# Reading an antibody interface with a HicB antitoxin

The starting design is an antibody Fv with no well-defined position on its target, a HicB family antitoxin from a type II toxin-antitoxin system of Dyadobacter. All structures here are model-generated, and all binding effects are predicted from them, not measured.

Target sequence: MKKPKIVLEVIKEEDGFSAIADIDDKFIGTQGDNMDELKQNILEVVNLTFSEDGFTYSIDEIELRLPIEKPETLLH

Starting design: VH: QVQLVQSGAEVKKPGASVKVSCKASGYTFTNSYMHWVRQAPGQGLEWMGRINANKGETKYAPRLQDRVTMTRDTSTSTVYMELSSLRSEDTAVYYCARSNFSLPASMDYWGQGTTVTVSS VL: DVVMTQSPLSLPVTLGQPASISCKSSQSLQLTKLRSMLNWFQQRPGQSPRRLIYEASKRDSGVPDRFSGSGSGTDFTLKISRVEAEDVGVYYCMQGRHMRPTFGQGTRLEIK

Backbone model:
């Protein structure tokens, strides 16, 4: 087995954040009230998900992808 | 096998508090959320809040946030829900329900329920 | 909060016949294009709720294959292909897409 590259899509919610990915037939999804909580929960979920495959991740091995579009640019 | 075992039925007077426990077994307690959901007689399900069993962070339903407190004890794999300033409308069955971190609001296993009766 | 609306609220069914329960949400439940965060629960008389379906269409282990879930976005359906006596109870949908989970009102299934 090869250690997967972890890239999560971060979604801004009304009162917090979500992070999601589909990696090697595994779904990763978690939430946090703020970015610090989200990052800690991401690390826990990723390591829980891949521990059966013998992989351990540090936070610097996990890439977060944020939306870059502004709402006013979407009005047209 | 996953089990959630809750504390026994309670009878309380208006204005009192109740603390319900939920003891987990059969899985890694600290890799999950624990939700609390209540059901008044003849009514549907109402989500009360959840706690991160590892970190202890909570999120509560806005209607209840002034009166509900959730805590956990990792050494006994137990979650507690305390509801204060009880009213007759708090008469309900109270359930704990877990979700693993990857599906944080999925509630795949439920406790047996705890009946709380608030009467004058 | 996301409002979940079930129909019908009462569902009398002849034993052995199919049953269908609708659940509609006030907001999309899509976490991804392929993943809808909609759950179905069964509550038999006097029992705790039991999850039947997660992610709109995935059956939990030990749930009979006569139960199926479908739908995406805001419209979801639970079907029972042939209702059995043990299926009597109340069925709830619940969204887990947004930060605070919310339940439908429940559909009481009964044998007529």
């Amino acid at each position: 087995m090869k250690k997967p590259k972890i890239v999560l899509e971060v979604i801004k919610e009304e009162d917090g954040f979500s992070a999601i990915a589909d990696i090697d037939d595994k779904f990763i999804g978690t939430q946090g009230d703020n970015m610090d909580e989200l990052k800690q929960n991401i690390l826990e979920v990723v390591n829980l998900t891949f521990s059966e495959d013998g992989f351990t991740y540090s936070i610097d091995e996990i890439e977060l992808r944020l939306p870059i579009e502004k709402p006013e640019t979407l009005l047209h | 096998q996953v089990q959630l075992v809750q504390s026994g039925a309670e009878v309380k007077k208006p204005g009192a508090s109740v603390k319900v426990s939920c003891k987990a077994s059969g899985y890694t307690f600290t890799n999950s959320y624990m939700h609390w959901v209540r059901q008044a007689p003849g009514q549907g399900l109402e989500w009360m809040g959840r706690i991160n069993a590892n970190k202890g962070e909570t999120k509560y339903a806005p209607r209840l946030q002034d009166r509900v407190t959730m805590t956990r004890d990792t050494s006994t794999s137990t979650v507690y829900m305390e509801l204060s300033s009880l009213r007759s409308e708090d008469t309900a069955v109270y359930y704990c329900a877990r979700s693993n971190f990857s599906l944080p609001a999925s509630m795949d296993y439920w406790g047996q329920g705890t009946t709380v009766t608030v009467s004058s | 909060d996301v409002v979940m609306t079930q129909s019908p609220l009462s569902l009398p069914v002849t034993l052995g016949q199919p049953a269908s329960i609708s659940c509609k949400s006030s907001q999309s439940l899509q976490l991804t294009k392929l993943r809808s965060m909609l759950n179905w629960f069964q509550q038999r008389p006097g029992q705790s709720p039991r999850r039947l379906i997660y992610e709109a269409s995935k059956r939990d282990s030990g749930v009979p294959d006569r139960f199926s879930g479908s739908g995406s976005g805001t419209d979801f359906t639970l079907k029972i292909s042939r209702v059995e006596a043990e299926d009597v109870g109340v069925y709830y949908c619940m969204q887990g897409r947004h930060m605070r989970p919310t339940f439908g009102q429940g559909t009481r299934l009964e044998i007529k």

The prefixes H: and L: mark the binder's heavy and light chains, and unprefixed residues belong to the target. Numbering runs sequentially along each chain. Each round is compared with the template, the best design so far.

## Round 1: L:His98

When tyrosine is introduced in place of L:His98 in CDR-L3, the predicted complex is tighter. The binder now takes a defined position, although the tyrosine only grazes Glu13 and Gln31. Such light contact does not explain the gain; perhaps the larger ring steadies the loop. This variant becomes the template.

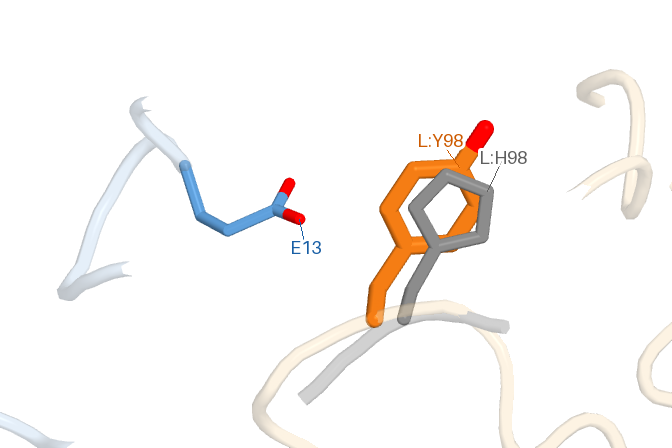
Tyrosine (orange) in place of L:His98 (gray), with the target's Glu13 in blue. These views use one predicted model apiece and draw its polar contacts as dashes; the text follows the consensus of the predictions, so the two can differ.

## Round 2: L:Arg35

Following substitution of phenylalanine for L:Arg35 in CDR-L1, the modelled complex is less stable. The arginine forms a salt bridge with Asp22 and rests against Phe27. Phenylalanine might suit an aromatic neighbour, but it cannot pair with an acid, and the binder's placement becomes uncertain. The template keeps arginine.

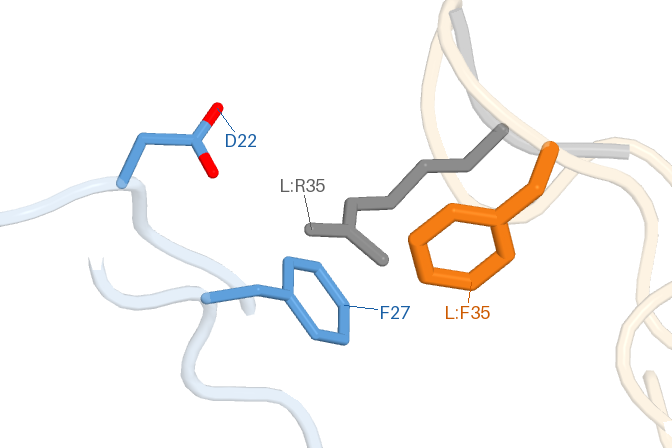
Phenylalanine in place of L:Arg35, with Asp22 and Phe27.

## Round 3: H:Lys55 and L:Met99

With threonine in place of H:Lys55 and serine in place of L:Met99, the binder shows about the same predicted affinity as the template. In the template, the CDR-H2 lysine leans on Gln40, and the CDR-L3 methionine lies against Glu13, Asp15, Gly16, Gln31 and Asp33.

The variant sits differently. Its threonine brushes Glu9, while its serine hydrogen-bonds to Asp22 and the backbone of Asp25. This alternative arrangement offers no clear advantage, and neither substitution is kept.

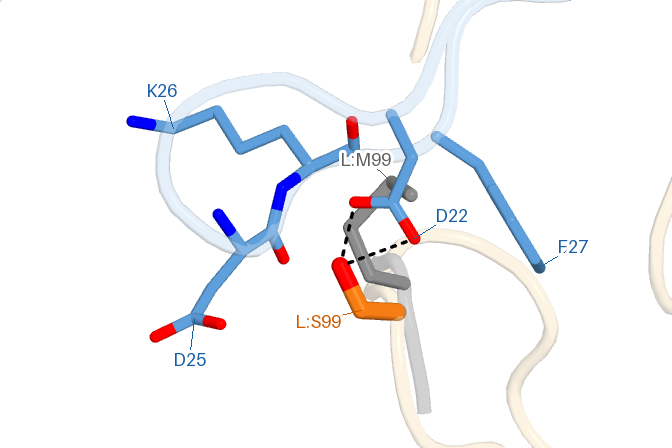
Serine in place of L:Met99, with Asp22, Asp25, Lys26 and Phe27, and the old binder overlaid on the new pose.

## Round 4: H:Thr58 and H:Phe101

When glutamine is introduced in place of H:Thr58 and histidine in place of H:Phe101, the computed complex is tighter. Either residue at H:58 only skims Asp33. In CDR-H3, histidine preserves the backbone hydrogen bond to Thr30 and the packing against Asn41 and Glu44, and adds hydrogen bonds to both of those helix residues. Elsewhere, H:Asn31 meets Glu44 and L:Thr32 meets Phe27.

A polar ring plausibly suits this polar patch, though the round does not separate the two substitutions. Both carry forward.

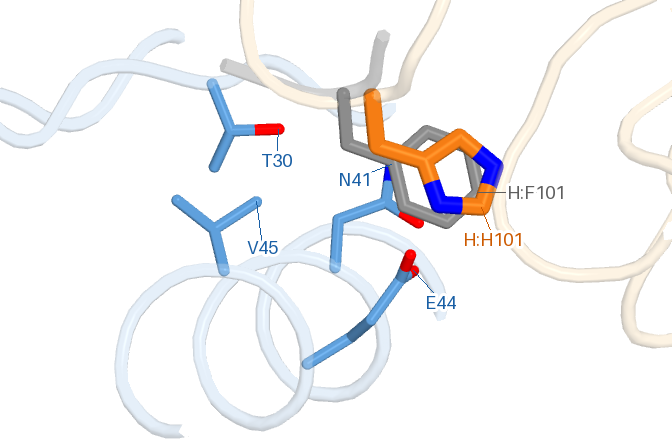
Histidine in place of H:Phe101, with Thr30, Asn41, Glu44 and Val45.

## Round 5: H:Lys59

Following substitution of serine for H:Lys59 in CDR-H2, the predicted complex is far less stable. Lysine forms salt bridges with Asp15 and Asp33 and hydrogen-bonds to the Asp15 backbone. Serine has neither the reach nor the charge, which probably explains why the binder no longer settles in a clear position. Lysine stays.

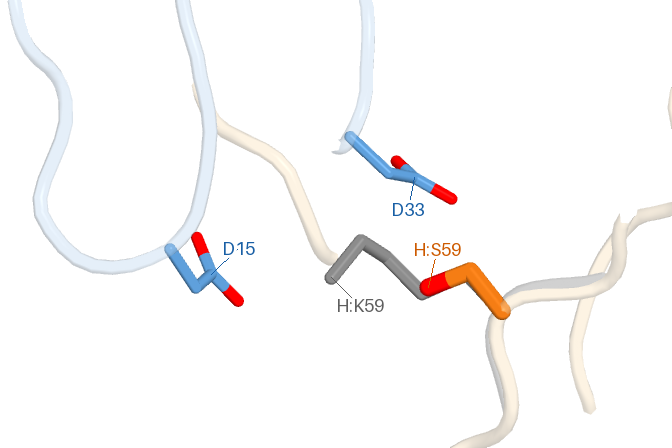
Serine in place of H:Lys59, overlaid on the earlier pose, with Asp15 and Asp33.

## Round 6: L:Arg35

After leucine goes in place of L:Arg35, the binder shows a loss in predicted affinity. In this template, arginine rests on Phe27 without the Asp22 salt bridge. Leucine finds no lasting partner, L:Leu31 and L:Thr32 also leave Phe27, and H:Pro104 leaves Gln31. The cost seems to lie in loosened packing, and the template is unchanged.

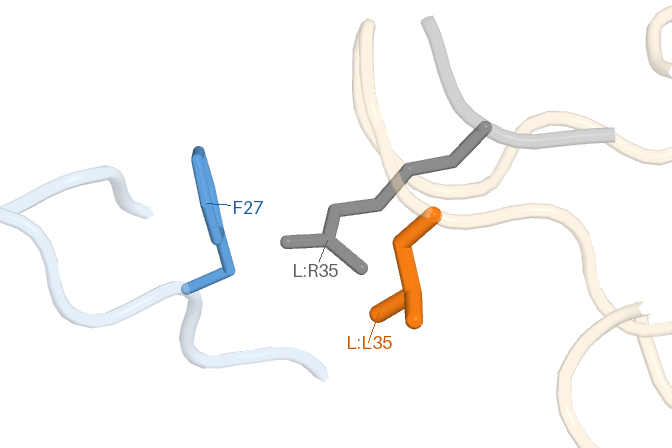
Leucine in place of L:Arg35, with Phe27.

## Round 7: L:Arg97

When histidine is introduced in place of L:Arg97 in CDR-L3, the modelled complex is much weaker. Arginine makes a salt bridge with Glu13 and a backbone hydrogen bond to Gln31. Shorter and mostly neutral, histidine is probably a poor partner for the acid, and the binder can no longer be placed reliably. Arginine is retained.

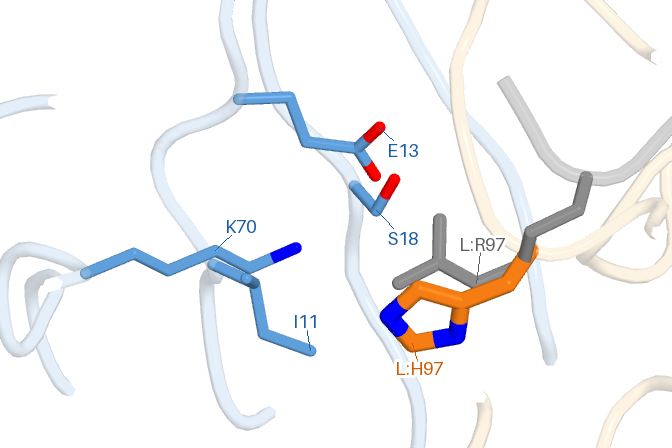
Histidine in place of L:Arg97, with Ile11, Glu13, Ser18 and Lys70.

## Round 8: H:Asn31

Following substitution of glycine for H:Asn31 in CDR-H1, the computed complex is less stable. Asparagine sits against Glu44, which glycine hardly reaches. Removing the side chain likely costs packing and may make the loop more flexible. The template keeps asparagine.

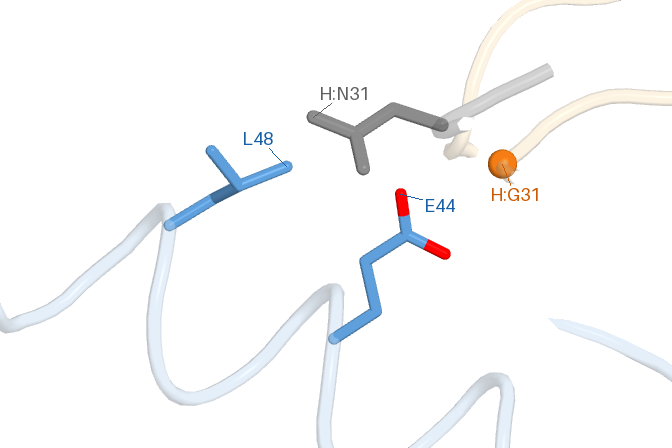
Glycine in place of H:Asn31, with Glu44 and Leu48.

## Round 9: H:Lys55 and L:Arg100

With serine in place of H:Lys55 and proline in place of L:Arg100, the binder shows a large loss in predicted affinity. The template's lysine lies against Gln40 and its CDR-L3 arginine pairs with Asp15, whereas the variant has no dependable placement. Losing that salt bridge or constraining the loop with proline could be responsible, but the serine may contribute too. Both are dropped.

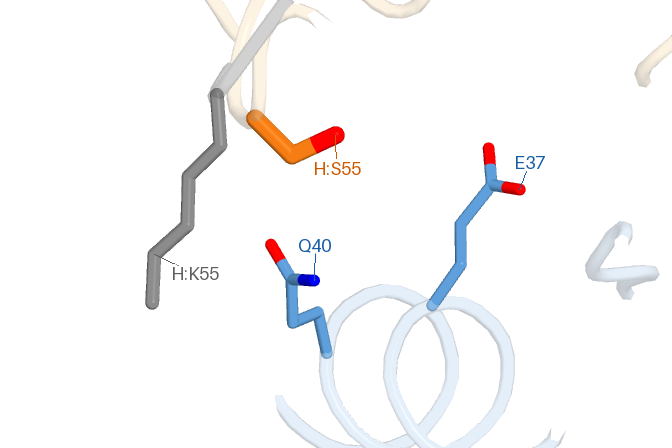
Serine in place of H:Lys55, overlaid on the earlier pose, with Glu37 and Gln40.

## Round 10: H:Glu57

When asparagine is introduced in place of H:Glu57 in CDR-H2, the predicted complex is much tighter. The glutamate presses against Glu37, putting two negative charges together. Neutral asparagine instead hydrogen-bonds to Glu37 and Asp33, apparently turning repulsion into attraction.

Other contacts adjust. H:Tyr33 meets Gln31, H:Lys55 meets Glu37, and H:Leu103 bonds backbone to backbone with Gly29. Meanwhile, H:Pro104 loses its packing with Gln31, L:Arg97 its bond to Gln31, and L:Met99 its contact with Gly16. This variant becomes the template.

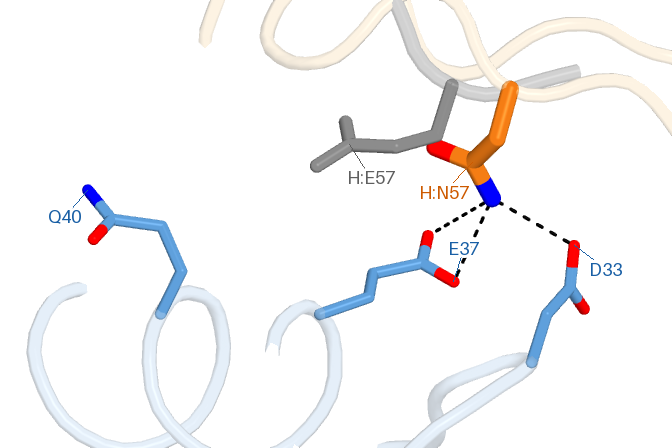
Asparagine in place of H:Glu57, with Asp33, Glu37 and Gln40.

## Round 11: H:Asn31 and H:His101

Following the introduction of arginine in place of H:Asn31 and glycine in place of H:His101, the modelled complex is far less stable. Arginine adds a salt bridge to Glu44, and H:Arg50 gains one with Glu37. However, glycine gives up the histidine's bonds to Thr30, Asn41 and Glu44, and H:Asn52 loses its bond to Glu37. The new charge pairs seem unable to make up for that network. Neither substitution is kept.

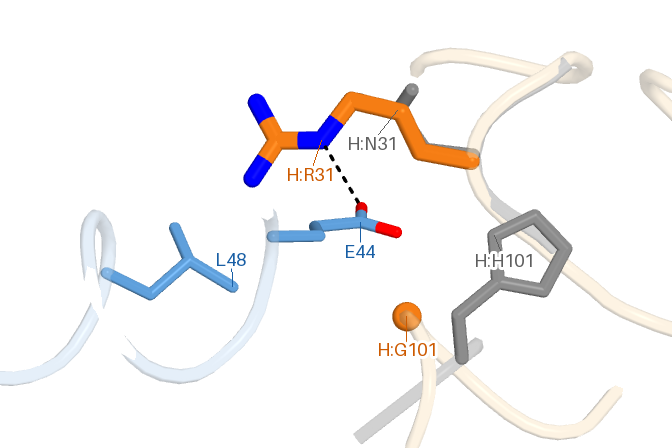
Glycine in place of H:His101 and arginine in place of H:Asn31, with Glu44 and Leu48, and the old binder overlaid on the new pose.

## Round 12: L:Arg35

After isoleucine goes in place of L:Arg35, the binder roughly matches the template in predicted affinity. Isoleucine maintains the contact with Phe27, and H:Pro104 joins it there. Charge therefore looks dispensable here in this template. Leucine and phenylalanine were tried in earlier templates, so their losses could reflect either shape or context. Arginine stays.

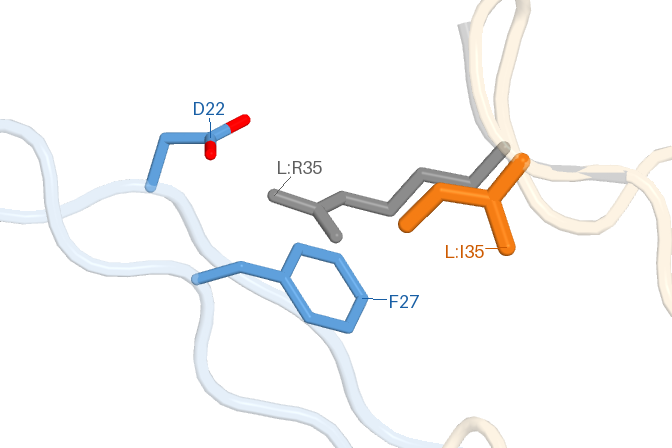
Isoleucine in place of L:Arg35, with Asp22 and Phe27.

## Round 13: H:Asn31 and H:Asn52

When leucine is introduced in place of H:Asn31 and histidine in place of H:Asn52, the computed complex is much weaker. Leucine still lies against Glu44, but the hydrogen bond from H:52 in CDR-H2 switches from Glu37 to Asn41. H:Asn57 also loses Asp33, H:Lys55 loses Glu37, and H:Tyr33 loses Gln31. The bulkier histidine may disturb its neighbours, though its effect is not isolated. The template stands.

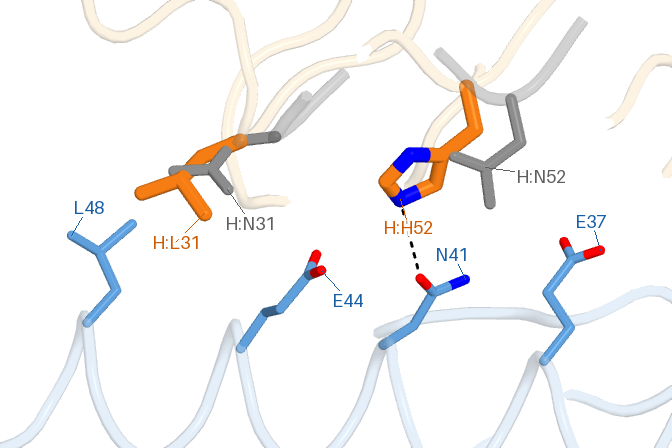
Leucine in place of H:Asn31 and histidine in place of H:Asn52, with Glu37, Asn41, Glu44 and Leu48.

## Round 14: H:Arg50

Following substitution of asparagine for H:Arg50 in CDR-H2, the predicted complex is far less stable. The salt bridge with Asp33 disappears, and asparagine makes no consistent contact. Although H:Asn54 gains a bond to Glu44, H:Tyr33 loses its bonds to Glu37 and Asn41, and H:Asn31 leaves Glu44. The long, positive arginine probably helps align the heavy chain with the helix, and it is retained.

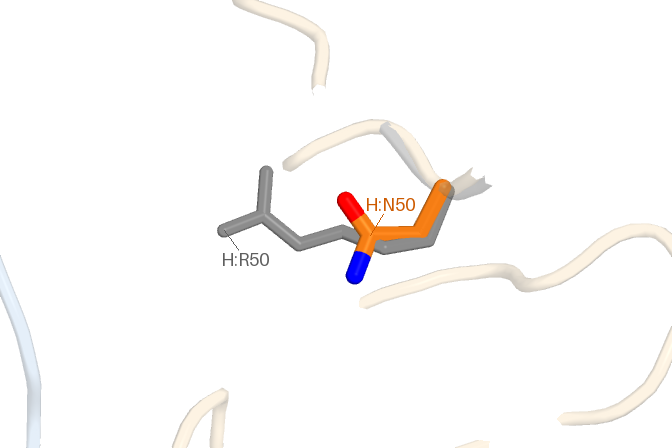
Asparagine in place of H:Arg50, with the old binder overlaid on the new pose.

## Round 15: H:Tyr33 and H:His101

With asparagine in place of H:Tyr33 and serine in place of H:His101, the binder shows a large loss in predicted affinity. The CDR-H1 tyrosine rests on Gln31 and bonds to Glu37 and Asn41, while the histidine engages Thr30, Asn41 and Glu44. Neither smaller replacement holds a contact, and the binder shifts. Polarity without reach appears insufficient, and both rings stay.

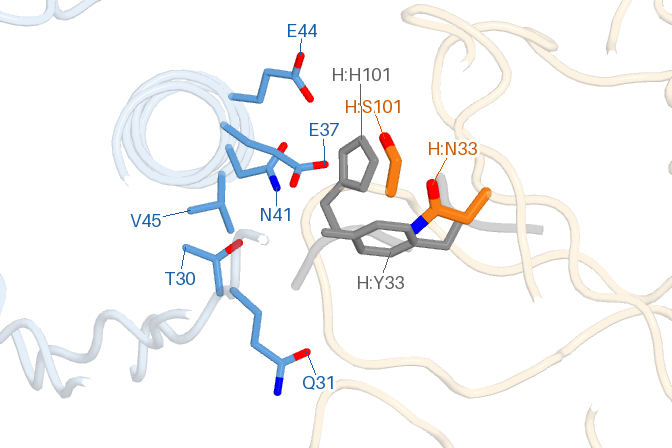
Serine in place of H:His101 and asparagine in place of H:Tyr33, with Thr30, Gln31, Glu37, Asn41, Glu44 and Val45.

## Round 16: H:Tyr33 and H:Asn57

When glycine is introduced in place of H:Tyr33 and serine in place of H:Asn57, the modelled complex is much weaker. Glycine keeps none of the tyrosine's contacts, and serine merely brushes Glu37, where asparagine bonds to both Glu37 and Asp33. As in round 15, H:Asn31, H:Asn52 and H:Lys55 lose helix contacts too, suggesting an interdependent network. Neither substitution is kept.

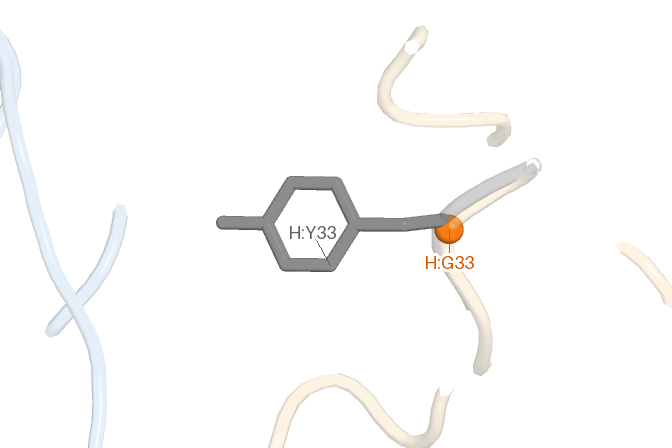
Glycine in place of H:Tyr33, with the old binder overlaid on the new pose.

## The best design

The round 10 template ranks highest, carrying L:Tyr98, H:Gln58, H:His101 and H:Asn57. It is predicted to bind far better than the starting design, with a confidently modelled interface.

Final design: VH: QVQLVQSGAEVKKPGASVKVSCKASGYTFTNSYMHWVRQAPGQGLEWMGRINANKGNQKYAPRLQDRVTMTRDTSTSTVYMELSSLRSEDTAVYYCARSNHSLPASMDYWGQGTTVTVSS VL: DVVMTQSPLSLPVTLGQPASISCKSSQSLQLTKLRSMLNWFQQRPGQSPRRLIYEASKRDSGVPDRFSGSGSGTDFTLKISRVEAEDVGVYYCMQGRYMRPTFGQGTRLEIK

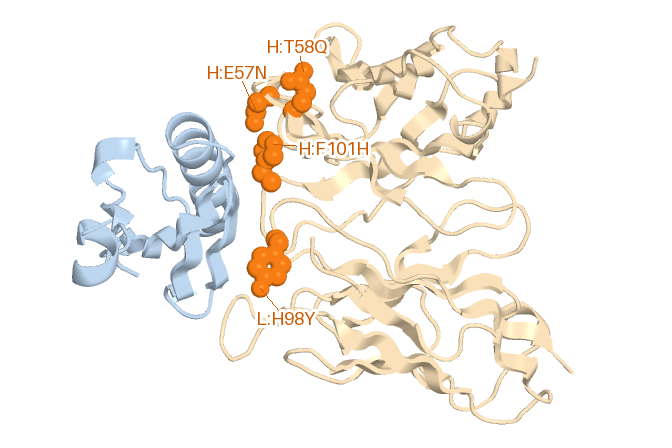
The whole final complex, with the target pale blue, the binder pale orange and side chains that differ from the start as orange spheres.

## What this target wants

The predictions favor long, positive side chains facing the target's acids: H:Arg50 at Asp33, H:Lys59 at Asp15 and Asp33, and L:Arg97 at Glu13. L:Arg100 at Asp15 fits this pattern, though it was changed only in a pair.

Along the helix, they favor hydrogen-bonding groups with suitable reach. The clearest case is neutral H:Asn57 beside Glu37. Paired substitutions also support asparagine at H:52 and polar rings at H:33 and H:101, while H:Asn31 supplies packing against Glu44. On the light chain, tyrosine is preferred to histidine at L:98, and L:35 does best with a side chain that stays against Phe27, as arginine and isoleucine do.

The predictions argue against placing an acid beside Glu37, shortening the positive anchors, shrinking the polar rings, or adding a salt bridge at the expense of the hydrogen-bond network.